Side-chain substitutions in a minibinder against ribosomal protein bL12

The starting design is a 90-residue minibinder that lays two helices against a largely helical patch of the bacterial large ribosomal subunit protein bL12. All structures and outcomes described here come from prediction, and none has been measured.

Target sequence: MSNEQIIEAIKEMSVLELNDLVKAIEEEFGVSAAAPVAVGGAAAGGEAEAEQTEFDVVLESAGSSKIKVVKAVREATGLGLKEAKEVVDNAPKAVKEGLSKEDAEELKSQLEEAGATVELK

Starting design: SLPSAKERREALRVLLGFQARANKLFDKLVKELEEDEEGSAALYARVERKFEQLAEAIEILEDRIEYGDYKSPQELKDYGDRVLERVKNQ

At the centre, binder F26 and F51 share a hydrophobic surface formed by target I67, V70 and L81, while binder L54 and I58 also cover I67. Around them, binder D27, E48, E59 and E62 form salt bridges with the target's lysines and an arginine. At one edge, binder Q19 and N23 hydrogen-bond to S64 in a target loop.

1. V47Y and E48Y place adjacent tyrosines on helix 2, where V47 grazes target L81 and E48 pairs with target R74. The variant is predicted to destabilize the complex greatly and is discarded. No reliable pose emerges. Crowding or the loss of the salt bridge could be responsible, but the two substitutions cannot be separated.

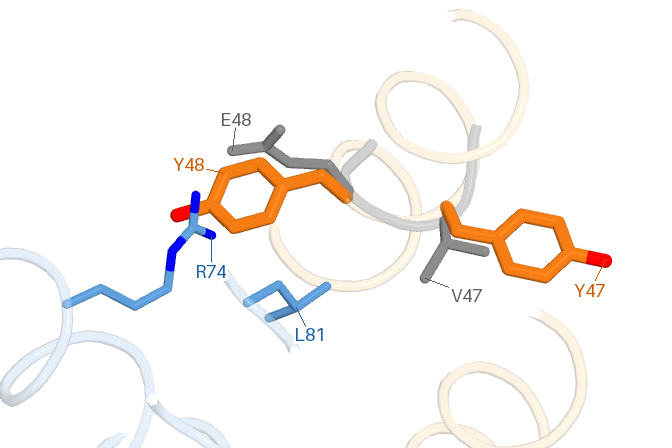
V47Y and E48Y overlaid on the earlier pose near target R74 and L81, with old side chains gray, new ones orange and target residues blue. The close-ups each come from a single predicted structure, whose polar contacts are dashed; a bond that most other predictions lack is treated as absent in the text.

2. Y44L replaces a helix 2 tyrosine that rests against target L81 and hydrogen-bonds to its backbone. The substitution is expected to enhance affinity greatly, and the variant becomes the incumbent, the best design so far. L44 makes no lasting target contact, but binder E48 now lies against L81. The smaller side chain may let E48, one helical turn away, settle closer, although the contacts do not fully explain so large a gain.

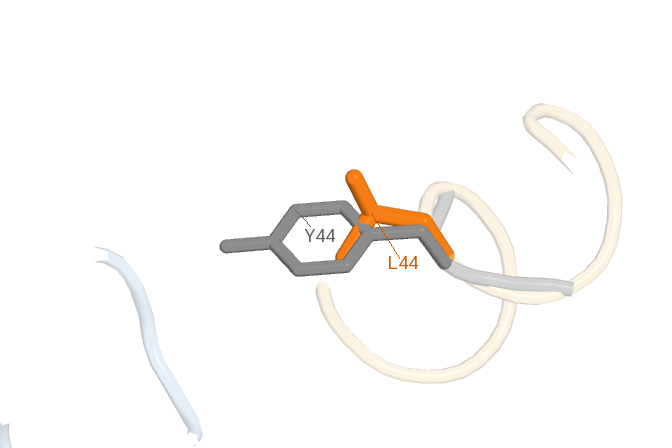
Y44L, with the old binder overlaid on the new pose and no target residue near enough to draw.

3. R9Y and L16T alter helix 1, where R9 has no stable target contact and L16 only brushes target S64. The pair is inferior by the score and is dropped. Neither new residue engages the target, and the pose shifts. Threonine, being branched near the backbone, may support the helix less well than leucine, but R9Y could also contribute.

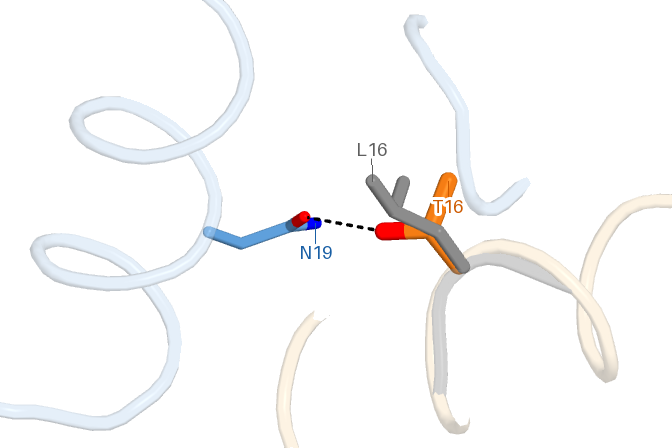
L16T near target N19, with the old binder overlaid on the new pose.

4. R13I and A20Y put hydrophobic side chains at two helix 1 positions that lack persistent target contacts. Together they are predicted to impair binding severely, so the incumbent stands. The binder shifts without either residue finding a partner, and direct contacts leave the loss unexplained.

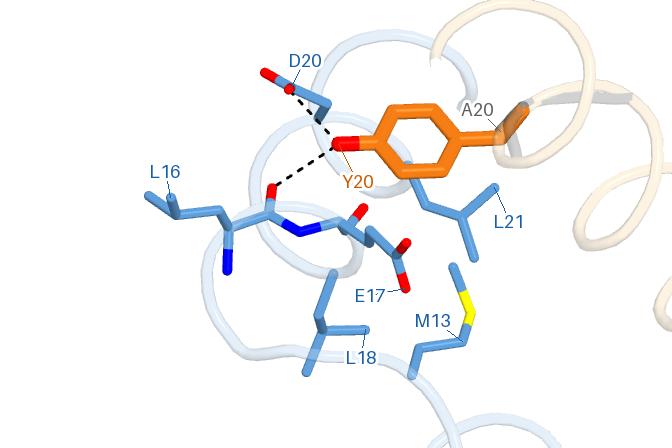
A20Y near target M13, L16, E17, L18, D20 and L21, shown in the new pose.

5. R13K and A20G revisit the same noncontacting positions, keeping the charge at one and removing a methyl group at the other. The variant is expected to reduce affinity and is set aside. Neither residue gains a contact. Glycine makes a backbone more flexible, so a less stable helix is a plausible cause.

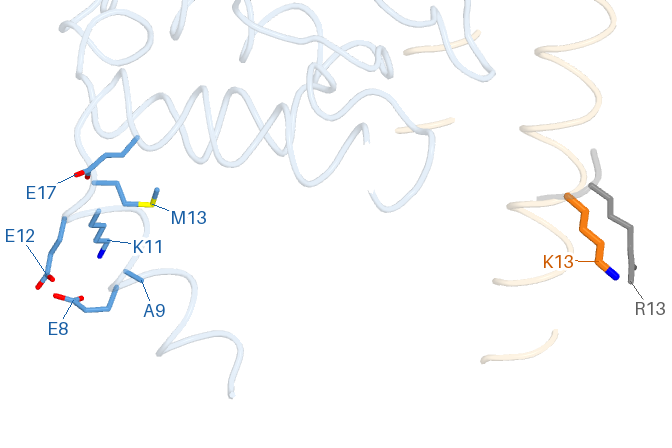
R13K near target E8, A9, K11, E12, M13 and E17.

6. R9Y and L15Y introduce tyrosines in place of helix 1 residues that make no regular contact with the target. By the score, the result is far inferior, and it is not kept. Y15 grazes target S65, the pose shifts, and binder Q19 trades its hydrogen bond with target S64 for one with the S65 backbone. The added bulk may disturb how the helix meets this loop.

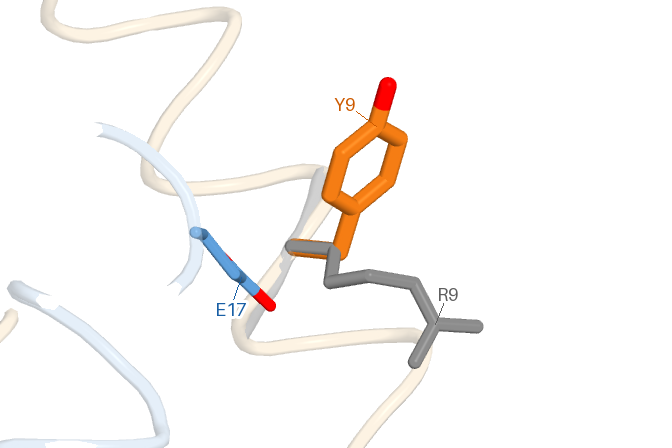
R9Y near target E17, with the old binder overlaid on the new pose.

7. Q19N shortens the side chain that hydrogen-bonds to target S64, and L44Y restores tyrosine where leucine has no lasting contact. The combination is predicted to destabilize the complex and is rejected. The binder adopts a different pose, with N19 disengaged and Y44 lying against target S65 and I67 while hydrogen-bonding to the backbone of K66 and I67. The tyrosine may favor a competing placement here, and its new contacts do not add up to a better design.

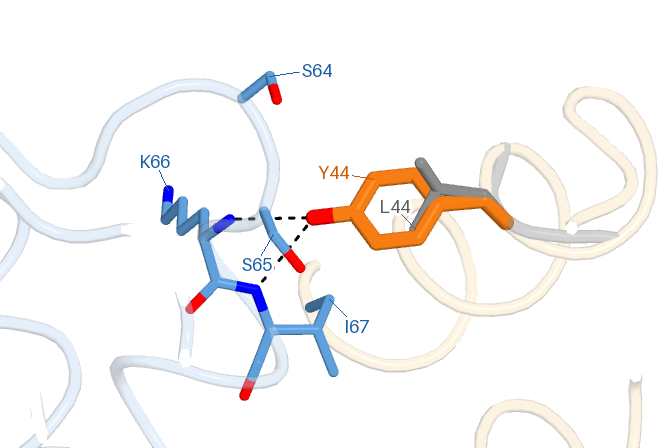
L44Y near target S64, S65, K66 and I67, shown in the new pose.

8. R9Q changes a noncontacting residue, while E48F replaces the glutamate that pairs with target R74 and touches L81. The variant is predicted to improve binding and becomes the incumbent, carrying both substitutions alongside Y44L. Q9 stays free of the target, whereas F48 lies against R74. An aromatic ring can cover arginine's flat guanidinium group or its aliphatic stem, which may be worth more here than the salt bridge.

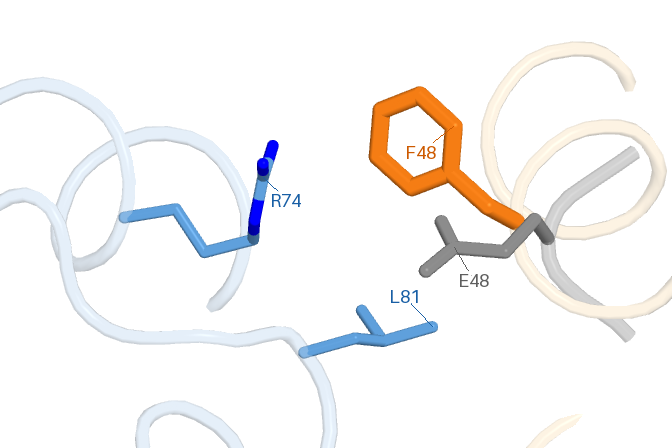
E48F beside target R74 and L81.

9. F48Y adds a hydroxyl to the ring that rests on target R74. Predicted binding is essentially unchanged, and F48 stays. Y48 keeps the R74 contact, touches target L81 and hydrogen-bonds to its backbone. The new bond may only repay the cost of removing water from the polar groups.

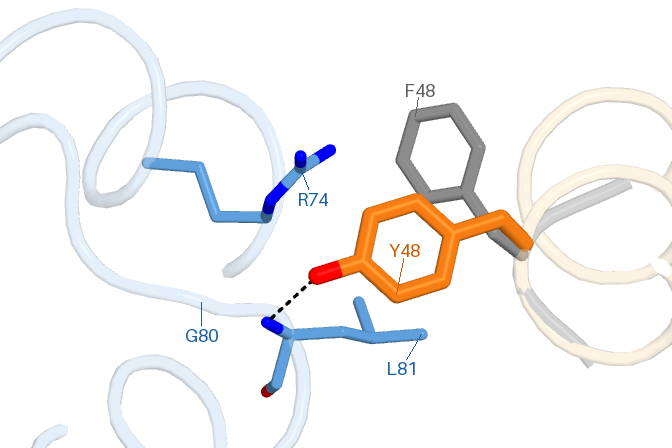
F48Y beside target R74, G80 and L81.

10. F51R replaces the helix 2 ring seated among target I67, V70, K71 and L81. A large reduction in affinity is expected, and F51 is retained. The variant cannot be placed with confidence. Arginine probably suits this site poorly because it brings a positive charge onto a hydrophobic surface bordered by target K71 and R74.

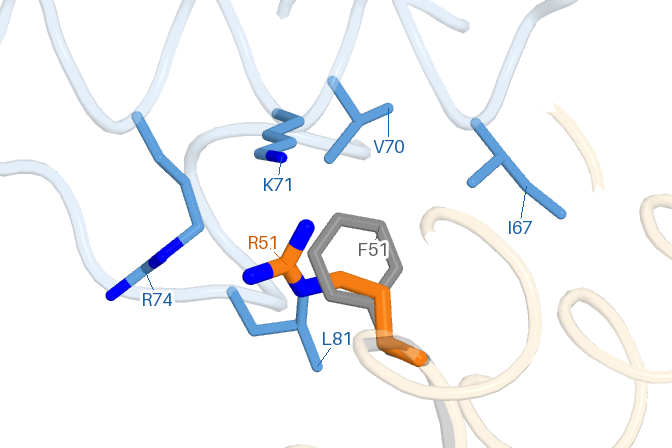
F51R overlaid on the earlier pose beside target I67, V70, K71, R74 and L81.

11. Q19N, now alone, shortens the glutamine that hydrogen-bonds to target S64 and leans on S65. The variant is level with the incumbent by the score and is not adopted. N19 touches both serines without the hydrogen bond, suggesting that this bond contributes little. It also points to L44Y as the likelier cause in trial 7, although the background has since changed.

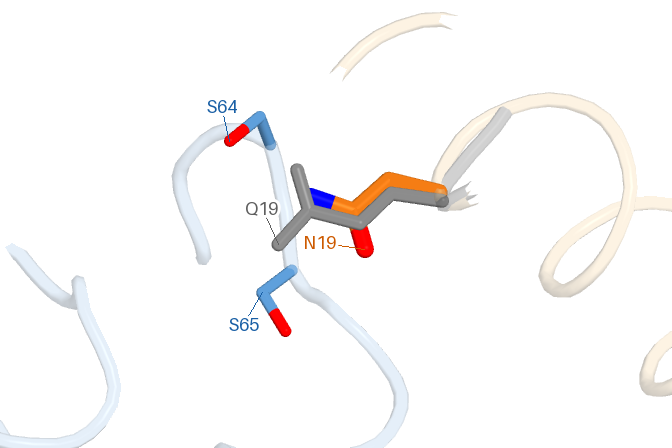
Q19N beside target S64 and S65.

12. Q9R and L44Y return two residues without lasting target contacts to their starting identities. The predicted stability of the complex hardly moves, and the incumbent remains. R9 has no partner, while Y44 regains its contact and backbone hydrogen bond with target L81. The advantage of leucine therefore seems to depend on its neighbor, being large beside binder E48 and negligible beside F48.

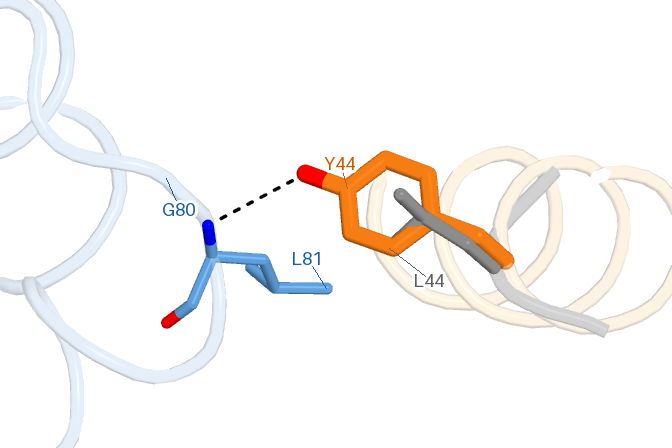
L44Y beside target G80 and L81.

13. R8N alters a noncontacting residue, and F26D replaces the helix 1 ring that covers target I67, V70, L81 and K85. The pair is predicted to impair binding severely and is discarded. No dependable pose is found. A short, charged aspartate is unlikely to stand in for a ring on this nonpolar surface, although a contribution from R8N cannot be excluded.

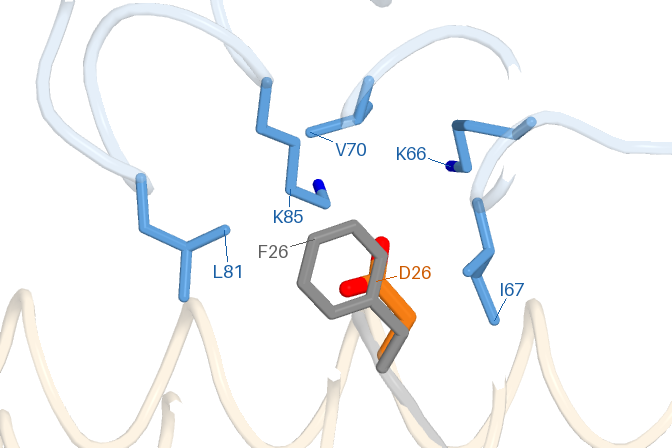
F26D overlaid on the earlier pose beside target K66, I67, V70, L81 and K85.

14. R13H exchanges a helix 1 arginine with no persistent target contact for a smaller, mostly neutral histidine. Affinity is expected to stay about the same, so R13 is kept. H13 is equally unengaged, which suggests that a positive charge is unnecessary here.

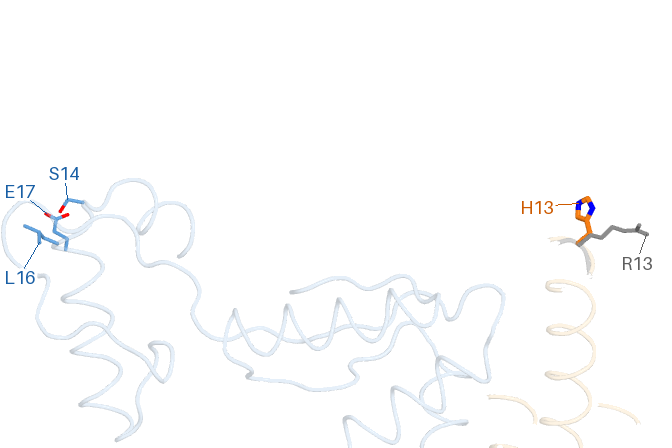
R13H near target S14, L16 and E17.

15. Q9L changes a noncontacting residue, while F51P removes the ring that meets target I67, V70, K71 and L81. The variant is far inferior by the score and goes no further. Its placement on the target is uncertain. Proline sacrifices the aromatic surface and probably distorts helix 2. Q9L is not tested separately, but the result agrees with the sensitivity of F51 in trial 10.

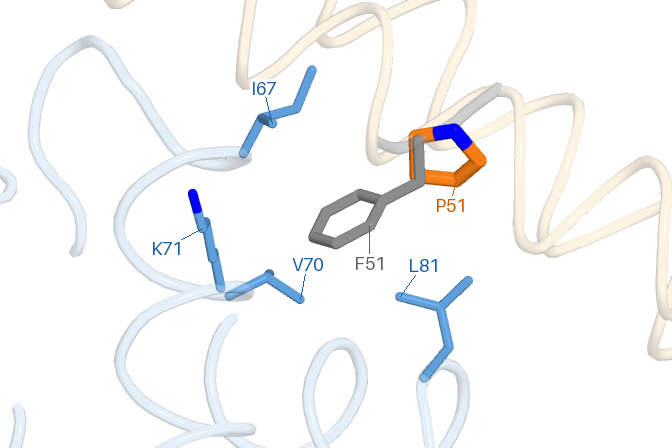
F51P overlaid on the earlier pose beside target I67, V70, K71 and L81.

16. R13K, on its own, swaps one basic residue for another at a position without a regular target partner. It is predicted to leave binding much as it was and is not carried forward. K13 makes no lasting contact either. This tolerance implicates A20G in trial 5, though that trial used an earlier incumbent.

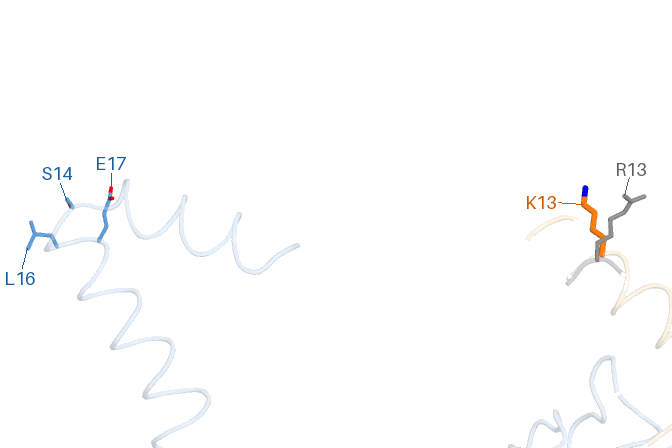
R13K near target S14, L16 and E17.

17. F26D and D27I replace, respectively, the ring on target I67, V70, L81 and K85 and the aspartate that bridges target K66 and K85 near the like-charged D89. They are predicted to destabilize the complex greatly, and neither is kept. No convincing pose remains. Any relief of repulsion from D89 is presumably outweighed by lost packing and salt bridges, and the recurrence of F26D strengthens the case that the ring matters.

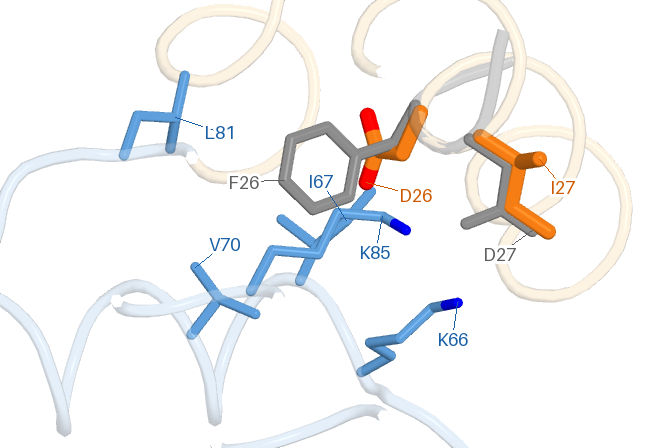
F26D and D27I overlaid on the earlier pose beside target K66, I67, V70, L81 and K85.

18. Q9R alone restores the starting arginine where glutamine has no stable target contact. The two designs are comparable by the score, and Q9 stays. R9 likewise finds no partner. Because this variant differs from the trial 2 design only by E48F, it assigns the gain in trial 8 to the phenylalanine.

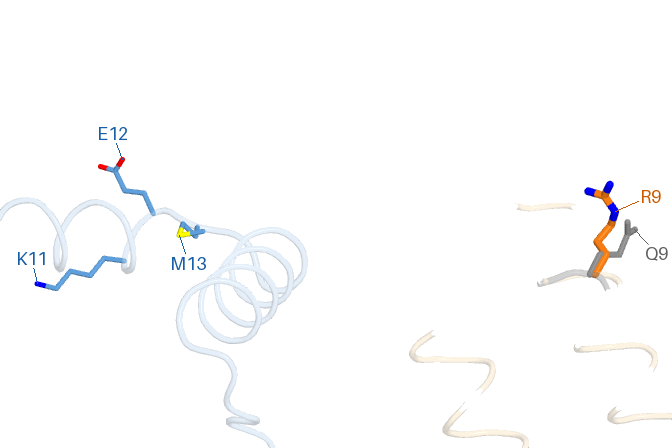
Q9R near target K11, E12 and M13.

19. R13Q replaces the noncontacting arginine with a neutral, polar side chain. No appreciable change in affinity is expected, and the incumbent holds. Q13 also remains free of the target, consistent with a position that accepts various polar residues.

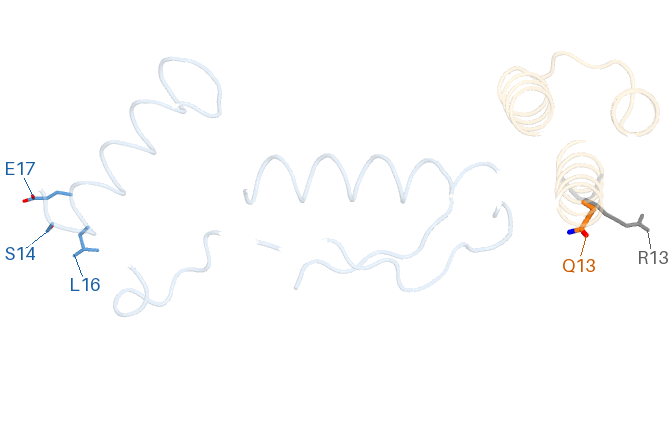
R13Q near target S14, L16 and E17.

The best design overall is the incumbent from trial 8, carrying R9Q, Y44L and E48F. It is far superior to the starting design by the score, and its interface is predicted with confidence.

Final design: SLPSAKERQEALRVLLGFQARANKLFDKLVKELEEDEEGSAALLARVFRKFEQLAEAIEILEDRIEYGDYKSPQELKDYGDRVLERVKNQ

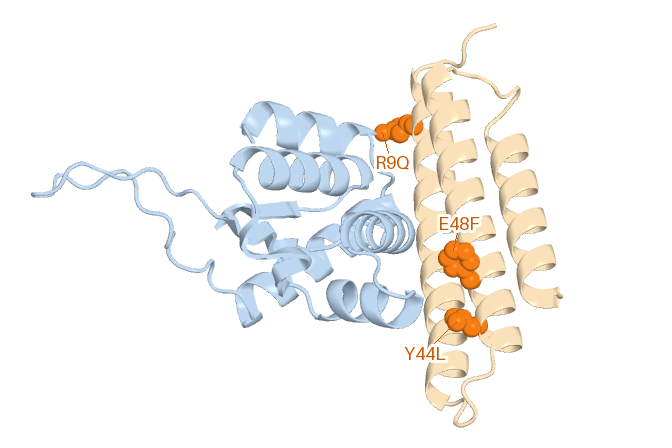
The final complex, with the target pale blue, the binder pale orange and the side chains that differ from the start as orange spheres.

The predictions favor a binder that covers target I67, V70 and L81 with large hydrophobic side chains, here F26 and F51 supported by L54 and I58. The evidence is most direct for F51, since F26 is only changed in combination. Around this centre, binder D27 pairs with target K66 and K85, E59 with K71, and E62 with K68, while binder N23 hydrogen-bonds to the target loop, though none of these is tested alone. Facing target R74, the predictions prefer an aromatic residue at binder position 48, with phenylalanine and tyrosine comparable in a binder that has L44 and V47. Leucine is favored at position 44 beside E48, but tyrosine serves as well once F48 is present. Position 19 accepts either amide, and positions 9 and 13 tolerate the polar substitutions tried singly. The predictions disfavor charge or proline in place of the central rings and, less certainly because the substitutions come in pairs, adjacent tyrosines at 47 and 48, glycine at 20, and bulky hydrophobic residues at the noncontacting positions of helix 1.